# Substitutions in a nanobody designed against an archease domain-containing protein

Target, an archease domain-containing protein: MGTIELLDHTADVGLQVHGRDLDDLFRTCAQGLMDYVVANRHEVRTEVVESVSLRADSPEELLMAWLSELIFRVETRQRVYAMFQVQVAEHGKSLTAELLGEPIDPHRHLLDHEVKAVTRHDFQLSRTDQGWTARFILDI

Starting nanobody, numbered sequentially along the chain: EVQLVESGGGLVQAGESLRLSCAASGSSSRILRWGWYRQPPGKQREGVAAITEFGIELYAESVKGRFAISKANAKNTVYLQMNSLRPEDTAVYYCKVIQSGNKYWGQGTQVTVSS

Every structure and binding effect described here was predicted by computation, not measured.

## G101S

The first variant replaced Gly101, in the binder's CDR3, with serine. The glycine's backbone formed a hydrogen bond with Asp139 on a target strand.

The substitution was computed to be unfavorable, and the starting design remained the parent. The variant could not be placed reliably on the target. Serine can make the same backbone bond as glycine, so that contact alone did not explain the result.

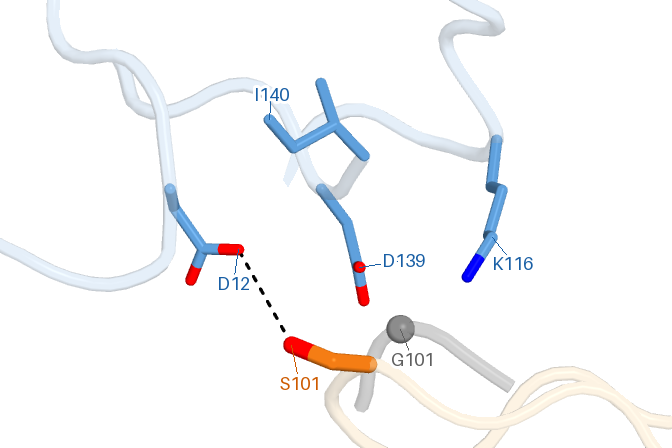
G101S near target Asp12, Lys116, Asp139 and Ile140, with the old side chain gray, the new one orange and the target's residues blue. Here and below, any dashes link polar atoms that lie close in one sampled model; only those that persist from model to model count as bonds in the text.

## L58M

Leu58 in the binder's CDR2 lay against Ser68, Glu69 and Phe72 on a target helix. It was changed to methionine, which is also hydrophobic but unbranched and more flexible.

The computed effect was unfavorable, and leucine was kept. No dependable binding geometry emerged, leaving it unclear why so conservative a change fared poorly in this parent.

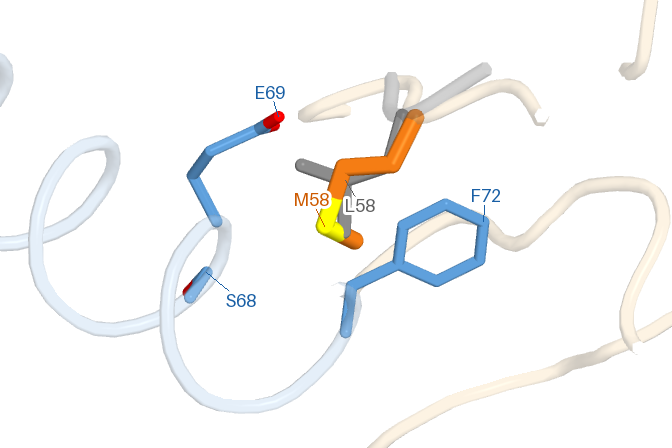
L58M beside target Ser68, Glu69 and Phe72.

## R30Y/R33Y

Two arginines in the binder's CDR1 became tyrosines. Arg30 sat near the like charge of target Arg120, while Arg33 formed a salt bridge with target Glu75 and a hydrogen bond to the backbone of target Lys116.

Together the substitutions were computed to be unfavorable and were dropped. The complex was too uncertain to show new contacts. Any relief of repulsion at position 30 may have been outweighed by the difficulty of fitting aromatic rings, but neither change was tested alone.

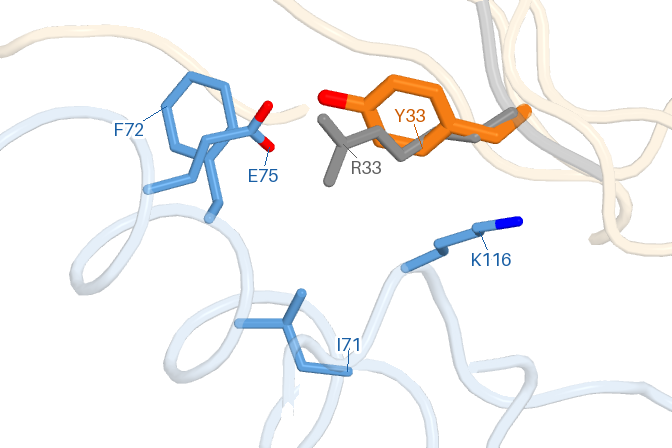
R33Y with target Ile71, Phe72, Glu75 and Lys116.

## E53T

Binder Glu53, in CDR2, was hydrogen-bonded to the backbone of Arg120 in a target loop. This variant put threonine in its place.

The calculation found the exchange unfavorable, so the parent stood. Although the variant's position on the target was unresolved, a short, neutral side chain would plausibly complement the positively charged arginine less well than an acidic one.

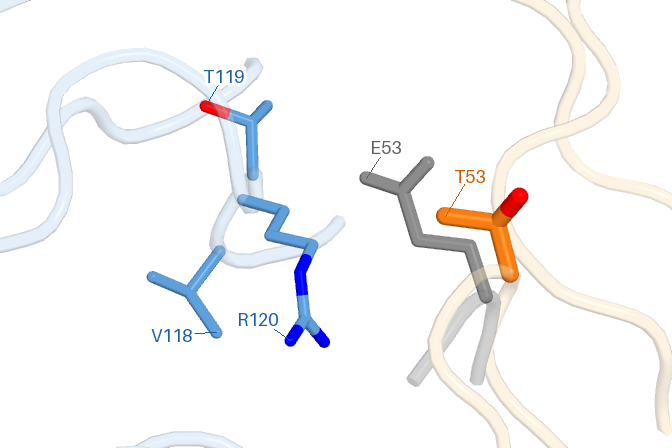
E53T near target Val118, Thr119 and Arg120.

## F54R

The ring of Phe54, in the binder's CDR2, rested against target Met64, Thr119 and Arg120. Arginine was substituted for it.

F54R was computed to be unfavorable and was not kept. It yielded no trustworthy model of the complex. The likely costs were the loss of a hydrophobic partner for Met64 and the arrival of a positive charge beside Arg120.

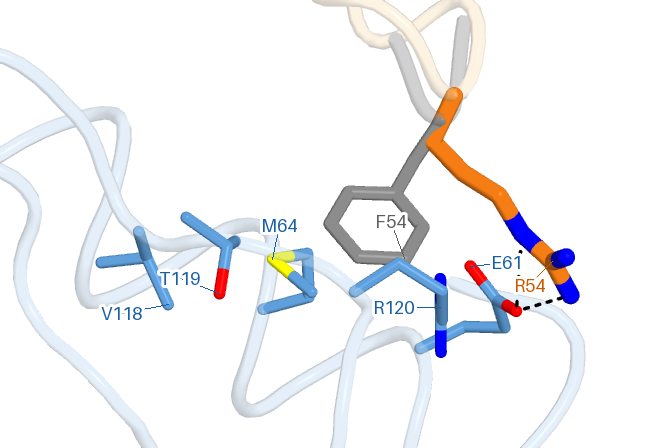
F54R among target Glu61, Met64, Val118, Thr119 and Arg120.

## L32F

In the binder's CDR1, Leu32 made contact with target Asp139. Phenylalanine preserved its hydrophobic character while adding bulk.

This substitution came out as unfavorable in the computation, and the starting design was still the parent. The variant had no well-defined placement. One possible reason is that a rigid ring did not fit the space that leucine occupied against the target's strands.

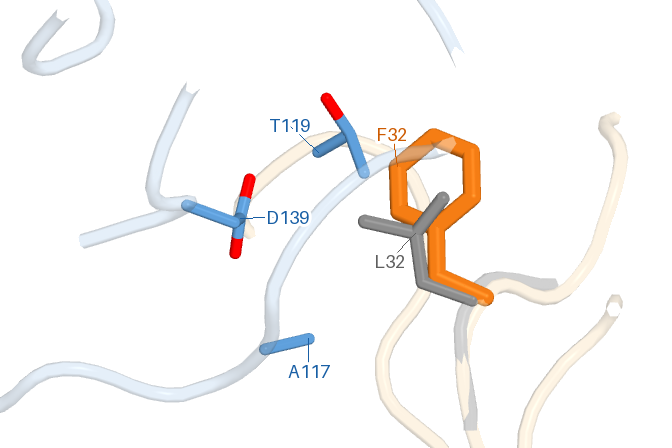
L32F superimposed on the parent's pose, with target Ala117, Thr119 and Asp139.

## I56Y

Ile56 of the binder's CDR2 touched Met64 and Ala65 on the target helix. It was replaced by tyrosine, a longer side chain with a polar tip.

The change was computed to be strongly favorable, and this variant became the parent. Tyr56 gave up the contact with Met64, stayed against Ala65 and formed a hydrogen bond with target Glu69. Elsewhere, the backbone of binder Gly101 gained a hydrogen bond to target Lys116, and binder Phe54 lost contact with target Thr119.

Tyrosine probably suited this site because a small alanine lay near a carboxylate. The ring could cover the former while the hydroxyl reached the latter, which isoleucine had no means of doing.

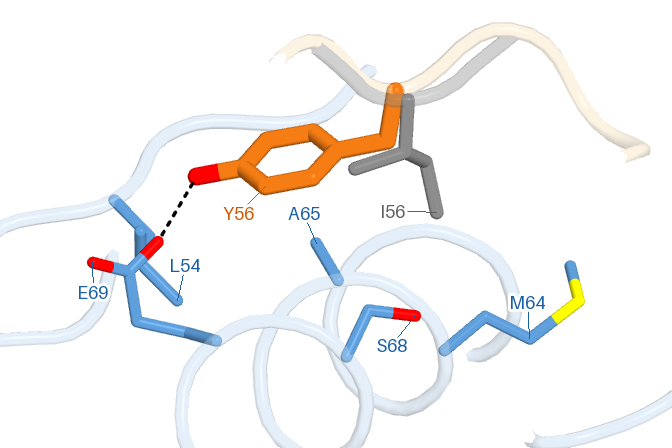
I56Y with target Leu54, Met64, Ala65, Ser68 and Glu69.

## K103Y

Lys103, in the binder's CDR3, formed a salt bridge with Glu114 in a target loop and lay against both that residue and target Lys116. It was changed to tyrosine.

The computed effect was favorable, and Tyr103 joined Tyr56 in the parent. The new side chain retained contact with both target residues and replaced the salt bridge with a hydrogen bond to Glu114. A separate salt bridge appeared between binder Glu61 and target Arg77.

The ring probably offered a broad surface to the aliphatic part of Lys116 without bringing another positive charge close to it. A salt bridge can thus be worth trading when its charged residue also has a like-charged neighbor.

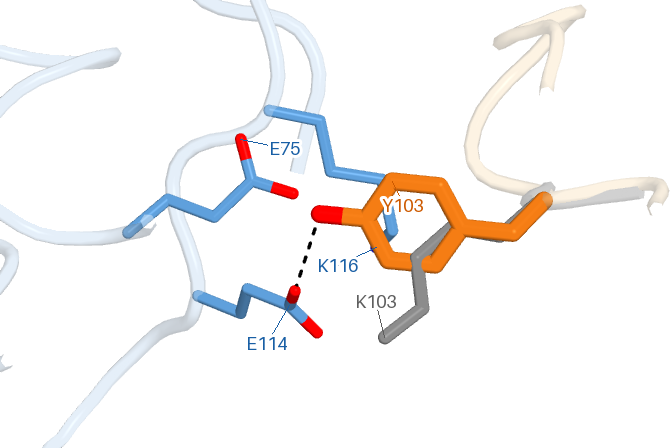
K103Y near target Glu75, Glu114 and Lys116.

## R33Q/L58M

This variant combined glutamine at binder position 33 with a return to methionine at position 58. In the parent, Arg33 formed a salt bridge with target Glu75, and Leu58 contacted target Ser68, Glu69 and Phe72.

The pair was computed to be favorable, and both substitutions were carried forward. Gln33 only grazed target Ala117, while Met58 lay against Ser68 and Phe72. Binder Tyr56 gained contact with target Leu54. Target Arg120 lost its backbone hydrogen bond with binder Glu53 and its contact with binder Phe54.

These contacts offered no clear explanation, and neither substitution could be credited alone. The Arg33 salt bridge was evidently dispensable here, perhaps because binder Tyr37 and Lys96 also engaged Glu75. Since L58M had been unfavorable in the starting design, its effect may have depended on Gln33 or on the tyrosines acquired since.

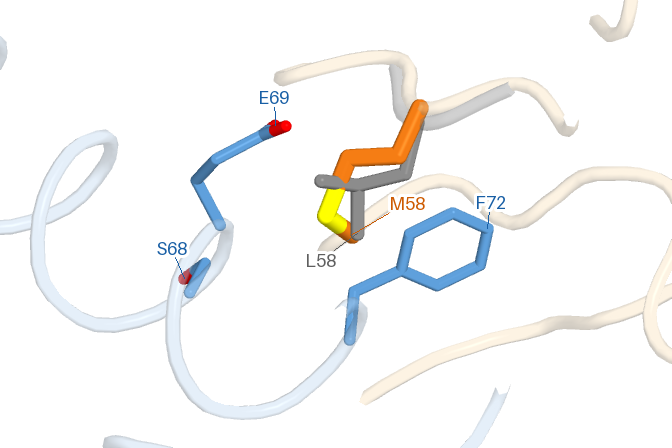
L58M against target Ser68, Glu69 and Phe72.

## M58Y/K96D

Binder Met58, which touched target Ser68 and Phe72, became tyrosine. At the same time Lys96, a CDR3 residue salt-bridged to target Glu75, became aspartate.

The combination was computed to be strongly unfavorable, and the parent was unchanged. No credible arrangement of the complex was obtained. Asp96 would be expected to repel Glu75, and Tyr58 may have crowded the helix, but their contributions could not be separated.

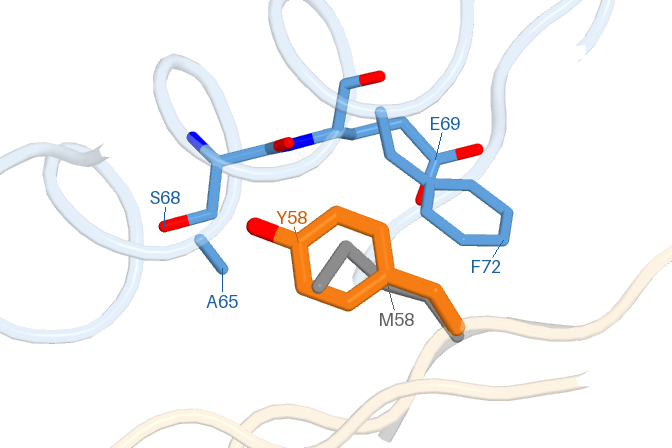
M58Y superimposed on the parent's pose, with target Ala65, Ser68, Glu69 and Phe72.

## E53D/G101S

Binder Glu53, now resting against target Arg120, was shortened to aspartate. Serine again replaced binder Gly101, whose backbone was hydrogen-bonded to target Lys116 and Asp139.

The computed effect was essentially neutral, so the parent was retained. Asp53 made only slight contact with Arg120. Ser101 lost the bond to Lys116 but kept the backbone bond to Asp139, and it added hydrogen bonds to Asp139 and the backbone of target Ile140.

Gains and losses may have canceled. Serine could be accommodated in this setting, in contrast to the first variant, but the added hydrogen bonds brought the pair no net advantage.

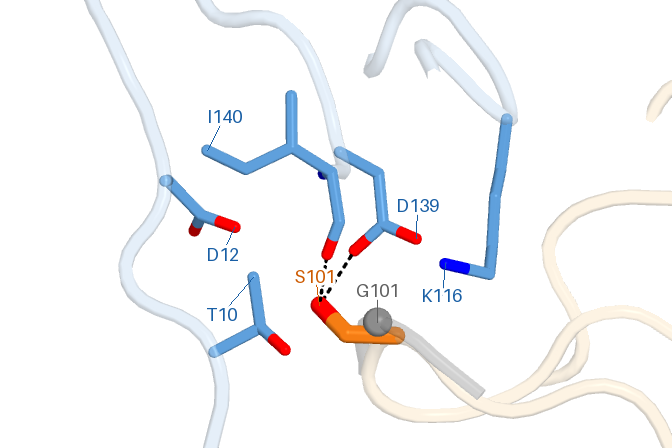
G101S with target Thr10, Asp12, Lys116, Asp139 and Ile140.

## M58F

Phenylalanine alone was substituted for binder Met58, next to target Ser68 and Phe72.

Computation showed the change to be strongly unfavorable, and methionine stayed. The variant lacked a reliable binding mode. Although pairing a ring with Phe72 might seem attractive, the space against the helix was probably too tight for one. This reading also fitted M58Y/K96D, suggesting that the charge reversal need not have been that variant's only problem.

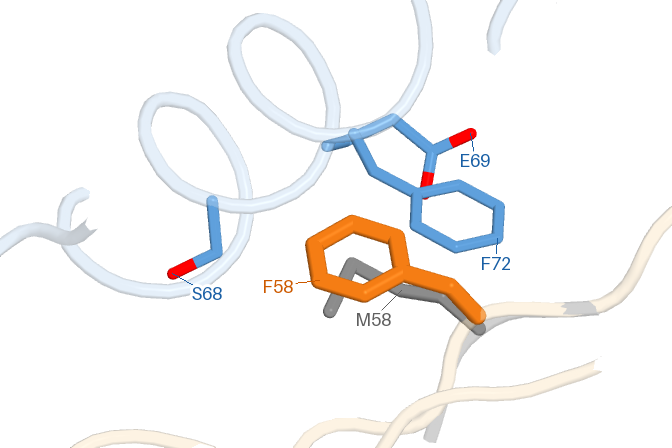
M58F superimposed on the parent's pose, beside target Ser68, Glu69 and Phe72.

## G101Y/N102W

Two adjacent residues of the binder's CDR3 were replaced with aromatics. Gly101 bonded through its backbone to target Lys116 and Asp139, and Asn102 lightly brushed the same residues.

This double substitution was computed to be highly unfavorable and was discarded. Its placement on the target remained uncertain. The large rings may have kept the loop from approaching closely enough for backbone hydrogen bonds, though either one or both could have been responsible.

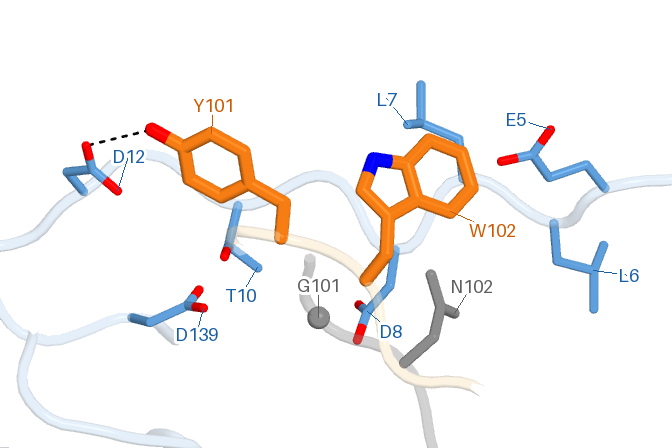
G101Y/N102W with target Glu5, Leu6, Leu7, Asp8, Thr10, Asp12 and Asp139.

## L32T/Y103L

Binder Leu32, which by now contacted target Thr119 and Asp139, was changed to threonine. Leucine replaced binder Tyr103, which lay against target Glu114 and Lys116 and was hydrogen-bonded to Glu114.

The computed outcome was strongly unfavorable, and neither change was kept. Thr32 scarcely reached Asp139 and no longer met Thr119. Leu103 still touched Lys116 but lost its hold on Glu114, while binder Phe54 gained contact with target Ala65. Both smaller side chains gave up interactions, which probably explained the result, although the cost could not be divided between them.

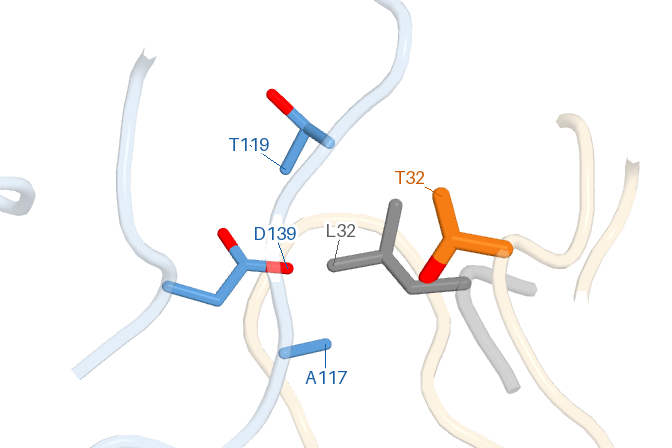
L32T near target Ala117, Thr119 and Asp139.

## Y59R

Tyr59, in the binder's CDR2, had only a glancing contact with target Phe72. It was replaced by arginine.

The substitution was computed to make little difference, and the parent was kept. Arg59 was just as peripheral, although binder Glu53 regained its hydrogen bond to the backbone of target Arg120. Position 59 probably contributed too little to the interface for its chemistry to matter much.

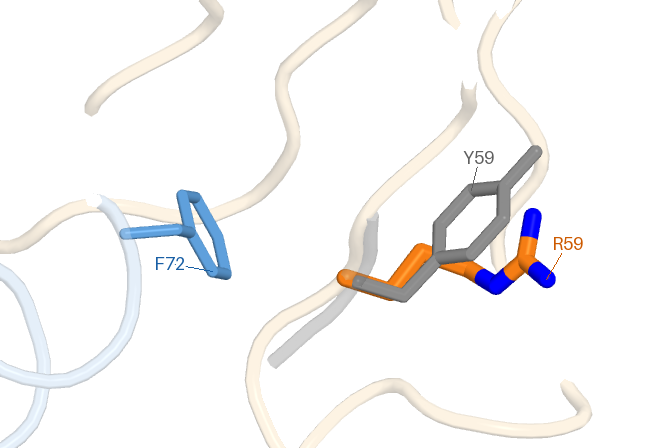
Y59R beside target Phe72.

## The best design

The best design overall carried R33Q/I56Y/L58M/K103Y. Its predicted binding was far more favorable than that of the starting nanobody, and its interface was modeled with confidence.

Final sequence: EVQLVESGGGLVQAGESLRLSCAASGSSSRILQWGWYRQPPGKQREGVAAITEFGYEMYAESVKGRFAISKANAKNTVYLQMNSLRPEDTAVYYCKVIQSGNYYWGQGTQVTVSS

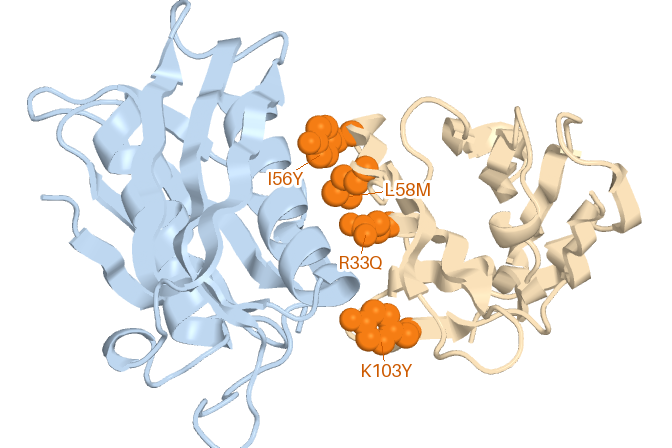
The whole final complex, with the target pale blue, the binder pale orange and the side chains that differ from the start shown as orange spheres.

## What the predictions favor against this target

Along the target helix, the predictions favored tyrosine at binder position 56, covering Ala65 and Leu54 and hydrogen-bonding to Glu69. Binder Phe54 covered target Met64, and binder Ala50 and Met58 met target Phe72. Position 58 suited a nonaromatic hydrophobic side chain, with methionine succeeding only alongside other changes. Target Glu75 was served by a hydrogen bond from the binder's framework Tyr37 and a salt bridge from Lys96, and it did not require arginine at position 33.

On the target's strands and loops, the predictions favored tyrosine at binder position 103, spanning Glu114 and Lys116. Binder Leu32 and Ile98 supplied medium-sized hydrophobic surfaces, the former to Thr119 and Asp139 and the latter to Lys116 and Ala117. A small residue at 101 allowed backbone bonding to Asp139, and an acidic residue at 53 appeared to suit Arg120.

The predictions argued against aromatic rings at binder positions 32 and 58, arginine at 54 and threonine at 53. On the weaker evidence of paired substitutions, they also discouraged tyrosines at 30 and 33, a negative charge at 96, bulk at 101 and 102, and smaller side chains at 32 and 103.